Fitting a nanobody to a Bacillales STAS domain

The binder covers a helical surface on a STAS domain-containing protein from Bacillales, where hydrophobic side chains lie among polar ones. It is a 114-residue nanobody, numbered straight along its chain rather than by an antibody scheme. Nothing here is measured in a lab: both the structures and the effects of each change are computed.

Target sequence: MSSLLTYVLELDQANQQIQNLSAPIVPITKGLAILPIIGDITGTRAQTIIHIALSYSQEMSLTHLVIDLSGILKIDNTISGYLLSMVNMLRLVGVEPILTGFRPDMAIKAHEINIDLGDVKIYSNVREALSRIGLAST

Starting nanobody: QVQLVESGGGLVQVGGSLRLSCVVSGSEFLVGNVGWYRQAPGKRREMVADIDFMGTTKYAGSVKGRFTISRDNAKKTSYLQMNNVKPEDTGVYYCRLDFQEDYWGQGTQVTVSS

Folding the sequences together gives this model.
Amino acid sequence: MSSLLTYVLELDQANQQIQNLSAPIVPITKGLAILPIIGDITGTRAQTIIHIALSYSQEMSLTHLVIDLSGILKIDNTISGYLLSMVNMLRLVGVEPILTGFRPDMAIKAHEINIDLGDVKIYSNVREALSRIGLAST
Amino acid sequence: QVQLVESGGGLVQVGGSLRLSCVVSGSEFLVGNVGWYRQAPGKRREMVADIDFMGTTKYAGSVKGRFTISRDNAKKTSYLQMNNVKPEDTGVYYCRLDFQEDYWGQGTQVTVSS
Repeated sequence: MSSLLTYVLELDQANQQIQNLSAPIVPITKGLAILPIIGDITGTRAQTIIHIALSYSQEMSLTHLVIDLSGILKIDNTISGYLLSMVNMLRLVGVEPILTGFRPDMAIKAHEINIDLGDVKIYSNVREALSRIGLAST
Repeated sequence: QVQLVESGGGLVQVGGSLRLSCVVSGSEFLVGNVGWYRQAPGKRREMVADIDFMGTTKYAGSVKGRFTISRDNAKKTSYLQMNNVKPEDTGVYYCRLDFQEDYWGQGTQVTVSS
């Protein structure tokens, strides 16, 4: 019984560390990187994610940032507001954002509640996004 | 390193208007929450208005309906529009940026005279 309790506590601590991980940006080629977003997007976490995206984009002189949403838990009007804010802020610093990875259940939900993400480009997955933004043209 | 510079203070007549500006050096402005605070002689520094990184505003009751806080992310600048000023609005006005830690400007003096 005590070893089971110890195991459960260790799992909980590891899960908390995963939830607290910074959002690592994955470089692909010069000027292009991928930002995977995993889990729930709260207000404080949204501030942190956007800060990391802006800082990395400027430091690495990105022209494009692919934001992969395949790992988010849900989509609603609050989360779409955070995403739109991030899109607008990235454009202010000269980086074109691209959204990818809406799972089928999220895509259905986004359509049902008429999520407005403005004119940002959205593709089904990272592979399609890379194809469309012209790895072949640059 | 983040720096905040307030401007636009000065002498204004009761019932008049004045616009304060806070220019922030750094992208932290985009993700930070901005506040305007004021301090009259012998009093504690008090919140006047806040605007979060999403644009949601909050006001002290004493200024609600008279003051308007705004932010321009392209210029990394927050504004405090002060209308219908009263003698109790006299004080030093400070800009605050809240992201991970607090950053403060050096303040700008507003003096309301009759």

At the outset, the binder's CDR1 loop lies along target Q47, I50, H51, L54 and M89. CDR2 reaches target Q47, G81, Y82 and S85, and CDR3 meets target Q47 and H51. Every change is made in the binder, and each mutant is built from and compared with the current lead, initially the starting nanobody.

Q: What does V31L do in CDR1?

A: It brings a large predicted loss. Binder V31 rests against target I50 and H51 while its backbone hydrogen-bonds to target Q47. With leucine, the nanobody has no reliable placement. The longer side chain may crowd this spot and disturb the backbone bond, so valine stays.

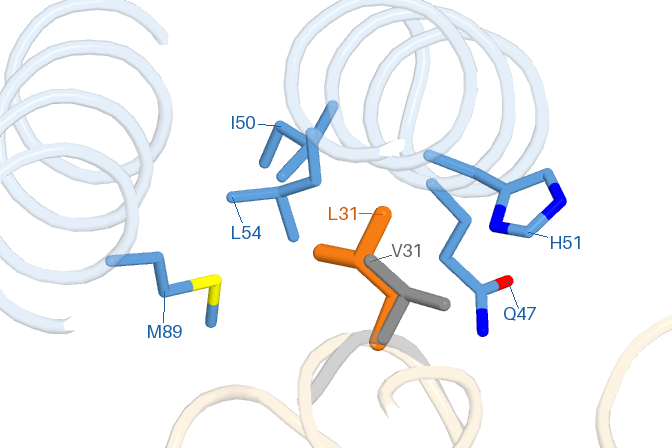
V31L overlaid on the lead's pose near target Q47, I50 and H51, with the old side chain gray, the new one orange and target residues blue. These views use one predicted model apiece and draw its polar contacts as dashes; the text follows the consensus of the predictions, so the two can differ.

Q: How does S27I/N33T, both in CDR1, fare?

A: Predicted binding is stronger. Binder S27 only grazes target Q58, whereas isoleucine settles against target L54, S55 and Q58. At binder position 33, threonine gives up asparagine's faint touch on target Q47. Burying more hydrophobic surface at position 27 is a plausible cause, though the changes are not tested apart. Both enter the current lead.

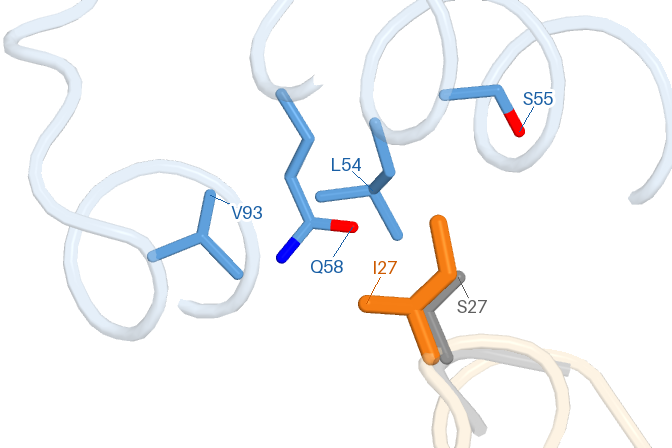
S27I beside target L54, S55, Q58 and V93.

Q: What follows from F53L/F99S, in CDR2 and CDR3?

A: The modelled interaction gets much weaker. Binder F53 lies against target Q47, Y82 and M89, and binder F99 against target Q47 and H51. The mutant removes both rings and cannot be placed with confidence. Either change could be responsible, and neither is kept.

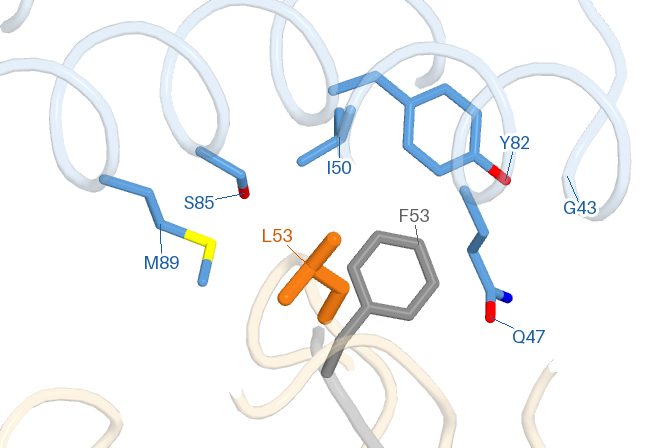
F53L near target Q47, I50, Y82 and M89.

Q: And F53V by itself?

A: The predicted loss is large. No dependable binding position remains, so altering this residue alone is enough to unsettle the complex. Valine is hydrophobic but probably too short to span target Q47, Y82 and M89 as the ring does. The lead retains F53.

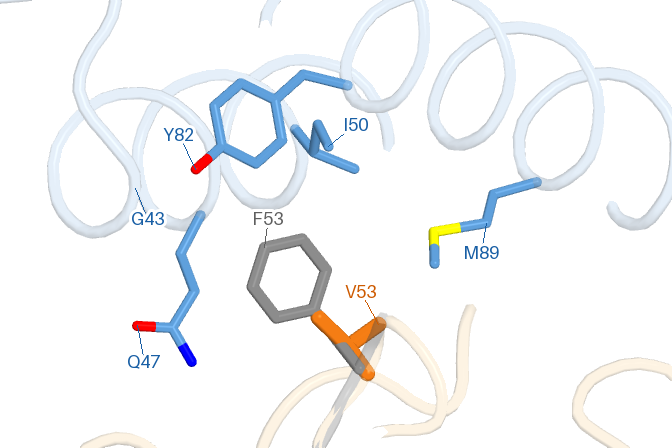
F53V superimposed on the lead's pose, with target Q47, I50, Y82 and M89.

Q: What is the effect of L30I in CDR1?

A: Predicted binding is far weaker. Binder L30 nestles against target L54 and M89, but with isoleucine the docking becomes uncertain. These side chains are isomers, which points to shape: isoleucine branches next to the backbone and may fit the patch or the loop poorly. Leucine is left in place.

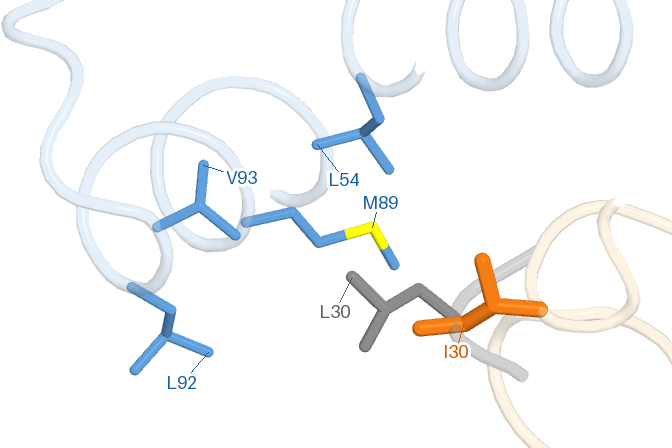
L30I next to target L54, M89, L92 and V93.

Q: How does T56K in CDR2 turn out?

A: It gives a predicted gain and joins the current lead. Neither threonine nor lysine makes lasting contact with the target, so contacts do not explain the result. An indirect effect of the added positive charge is possible.

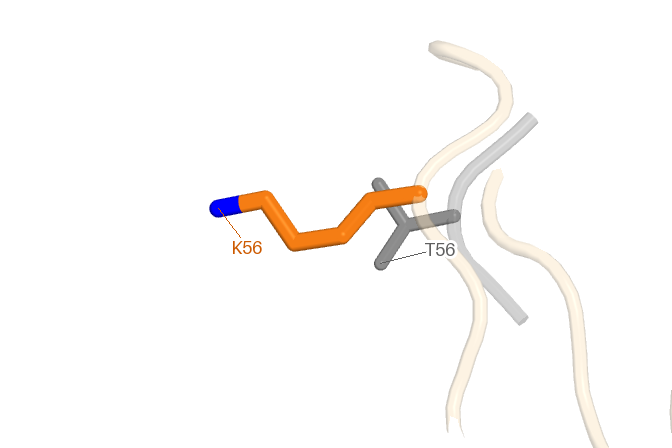
T56K, with no target residue close enough to draw.

Q: What happens with F99I in CDR3?

A: The modelled interaction weakens sharply. Binder F99 leans on target Q47 and H51, and the isoleucine mutant finds no convincing position. A flat ring can lie against an amide or a histidine in a way a branched chain cannot, which may be the difference. F99 stays.

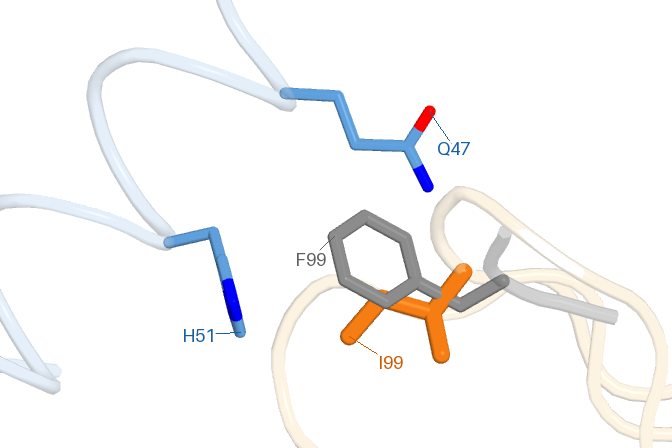
F99I alongside target Q47 and H51.

Q: What about E28D/F53I, in CDR1 and CDR2?

A: A large predicted loss follows, and the pair is dropped. In the lead, binder E28 just brushes target H51, while binder F53 presses on target Q47 and Y82. The mutant's placement is unreliable. Given F53V, the missing ring is the likelier cause, but the shorter acid may contribute.

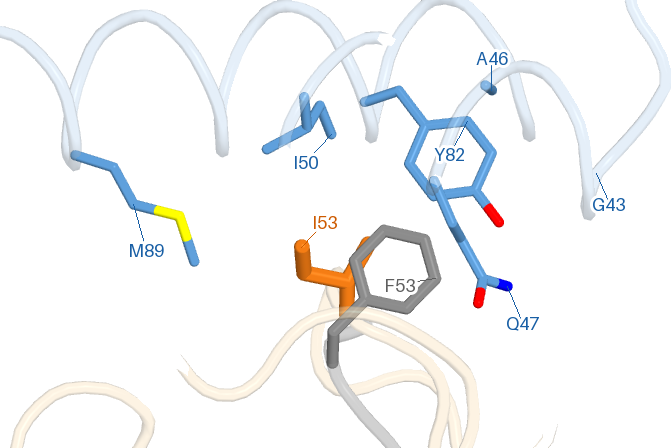
F53I near target Q47, I50, Y82 and M89.

Q: How does G32R/F53S, also in CDR1 and CDR2, compare?

A: Predicted binding is much weaker, with no settled arrangement of the two chains. Binder G32 lightly touches target Q47, where arginine may be too bulky. Serine at binder position 53 could hardly replace the ring's cover of target Q47 and Y82. Their effects cannot be separated, and neither goes forward.

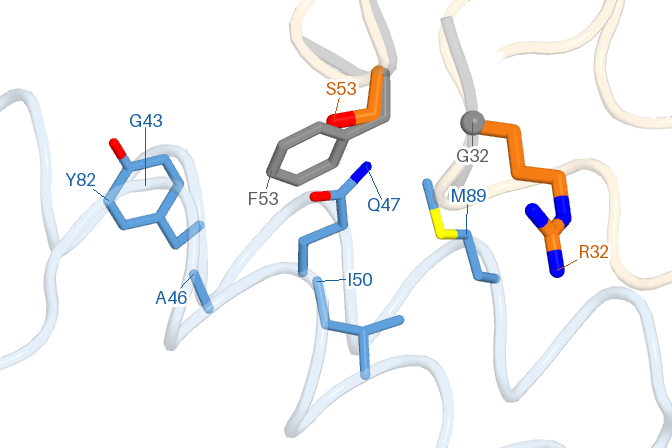
G32R/F53S overlaid on the lead's pose, near target G43, A46, Q47 and Y82.

Q: What does F53Y/F99Q do in CDR2 and CDR3?

A: The modelled interaction gets far weaker, and the binding position is again in doubt. Tyrosine adds a hydroxyl to the ring that meets target Q47 and Y82, while glutamine replaces the ring against target Q47 and H51. Either more polar residue might be to blame. Both phenylalanines remain in the lead.

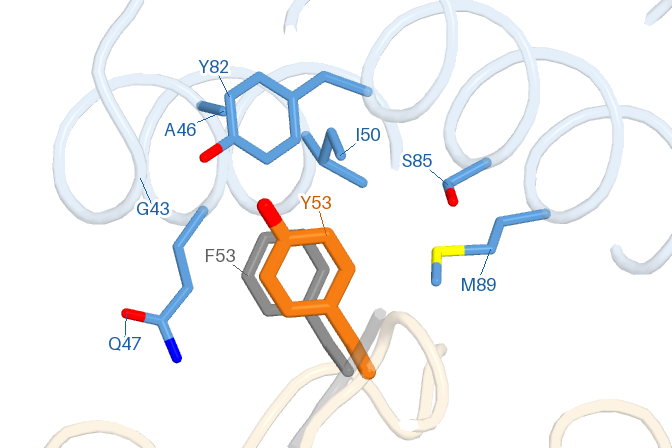
F53Y laid onto the lead's pose, with target Q47, I50, Y82 and S85.

Q: What comes of D98S in CDR3?

A: Predicted binding is stronger, and the mutant becomes the current lead. Binder position 98 has no consistent target contact before or after, so the cause is unclear. Removing a negative charge beside binder F99 could influence how the loop sits.

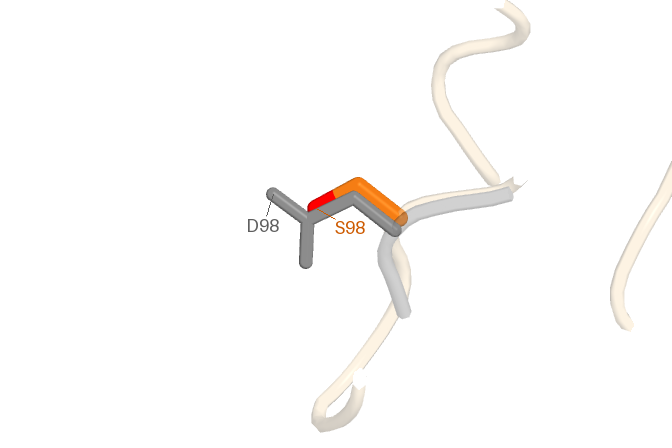
D98S, with no target residue near enough to be shown.

Q: How does E28L/L30F in CDR1 fare?

A: The modelled interaction gets stronger. Binder L28 sits against target H51, which glutamate only skimmed. Binder F30 keeps leucine's contacts with target L54 and M89 and extends to target L92 and V93. Binder M54 also picks up contact with target S85. Fuller coverage of the hydrophobic patch probably helps, although neither change can be credited alone. Both are carried forward.

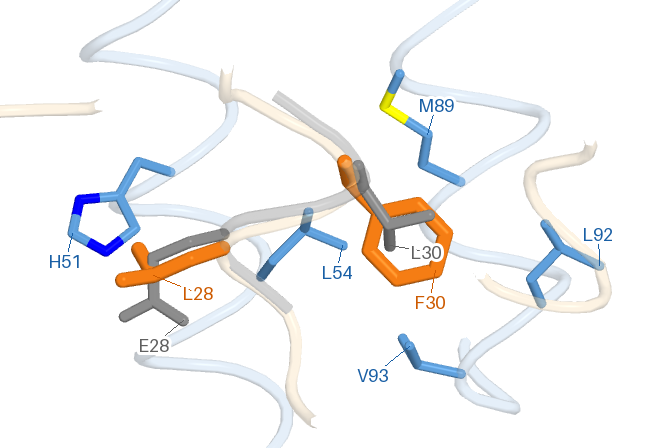
E28L/L30F with target H51, L54, M89, L92 and V93.

Q: What is the result of I27L/F99L, in CDR1 and CDR3?

A: It is a large predicted loss, so the lead stands. At binder position 27, leucine keeps contact with target L54 but trades target S55 for Q58. At binder position 99, leucine loses target H51 and scarcely reaches target Q47. Together with F99I, this suggests that the ring matters, though I27L may share the cost.

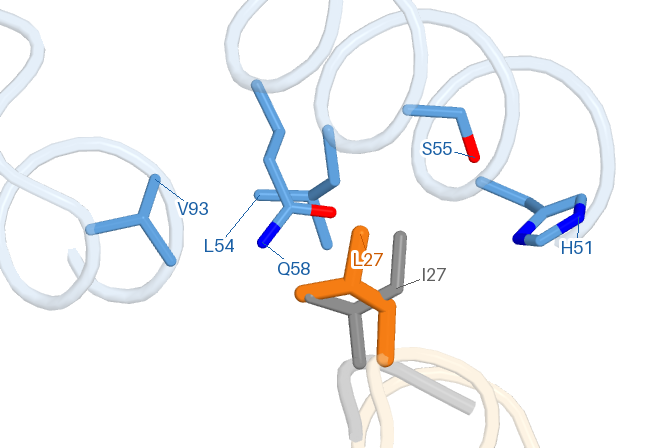
I27L near target L54, S55 and Q58.

Q: And I27L/F53Y, in CDR1 and CDR2?

A: Predicted binding is far weaker, and no trustworthy placement emerges. In the lead, binder I27 meets target L54 and S55, and binder F53 meets target Q47, I50 and Y82. The extra hydroxyl may be hard to bury there, but each change appears only in double mutants, so the cause stays open. Neither is adopted.

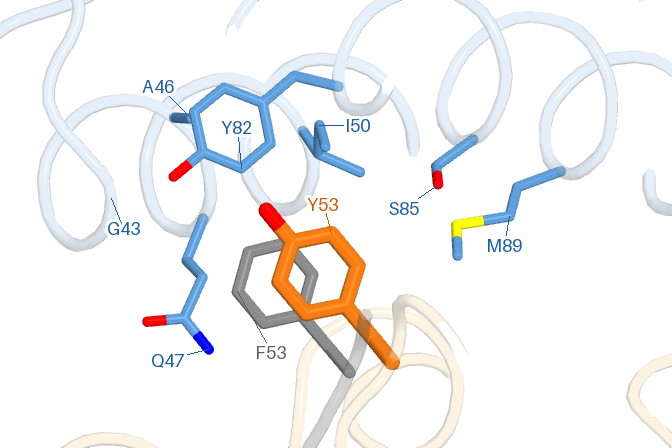
F53Y beside target Q47, I50, Y82 and M89.

Q: What does V31Q do in CDR1?

A: It causes a large predicted loss, leaving the docking uncertain and the lead unchanged. Valine fits against target I50 and H51, with its backbone bonded to target Q47. Polar glutamine and nonpolar leucine are both longer and both fare badly, so limited room is the simplest inference.

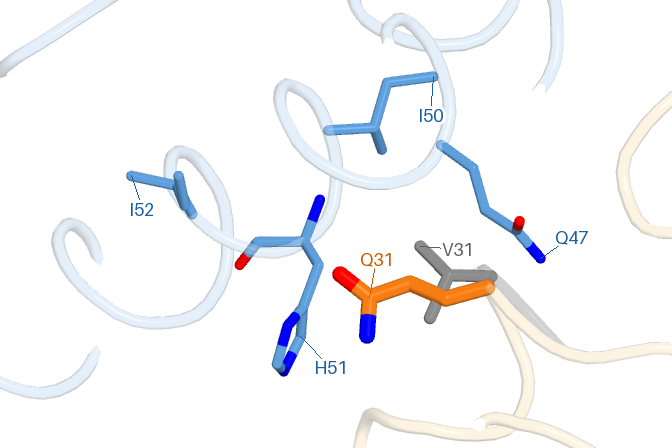
V31Q superimposed on the lead's pose, with target Q47, I50, H51 and I52.

Q: How does F30W/F53M, in CDR1 and CDR2, turn out?

A: The modelled interaction gets much weaker, and the mutant is set aside. Yet binder W30 still touches target L54, M89, L92 and V93, and binder M53 still touches target Q47, I50 and Y82. Only the contact between binder M54 and target S85 disappears, which hardly explains so large a drop. Tryptophan's bulk or methionine's flexibility may make for a poorer fit against the same neighbors.

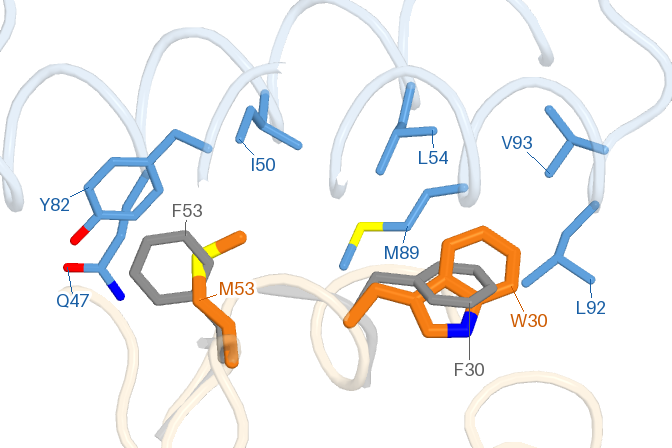
F30W/F53M with target Q47, I50, L54, Y82, M89, L92 and V93.

The best design overall carries S27I/E28L/L30F/N33T/T56K/D98S. Its predicted binding is far stronger than the starting nanobody's, and its interface is modelled with confidence.

Final nanobody: QVQLVESGGGLVQVGGSLRLSCVVSGILFFVGTVGWYRQAPGKRREMVADIDFMGKTKYAGSVKGRFTISRDNAKKTSYLQMNNVKPEDTGVYYCRLSFQEDYWGQGTQVTVSS

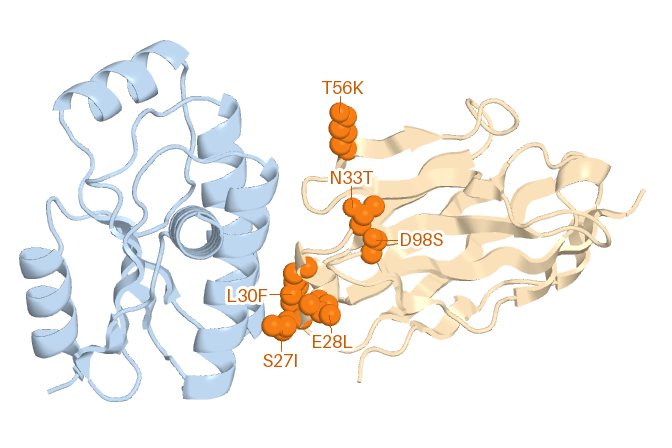
The whole final complex, with the target pale blue, the binder pale orange and the side chains that differ from the start as orange spheres.

For this target, the predictions favor hydrophobic side chains of particular shapes. Around target Q47, they favor a compact valine at binder position 31, fitting against target I50 and H51 and hydrogen-bonding to Q47 through its backbone. They also favor phenylalanine at binder position 53, against target Q47, I50 and Y82, and at binder position 99, against target Q47 and H51. Binder M54 covers target G81, Y82 and S85, though no alternative is tested.

Further along the surface, the predictions favor binder F30 over target L54, M89, L92 and V93, binder I27 against target L54 and S55, and binder L28 against target H51, each introduced as part of a pair. Binder K56 and S98 bring predicted gains without steady contact. The changes to avoid, by these predictions, are longer side chains at binder position 31, isoleucine at 30, and loss of either ring at 53 or 99, even to another hydrophobic residue.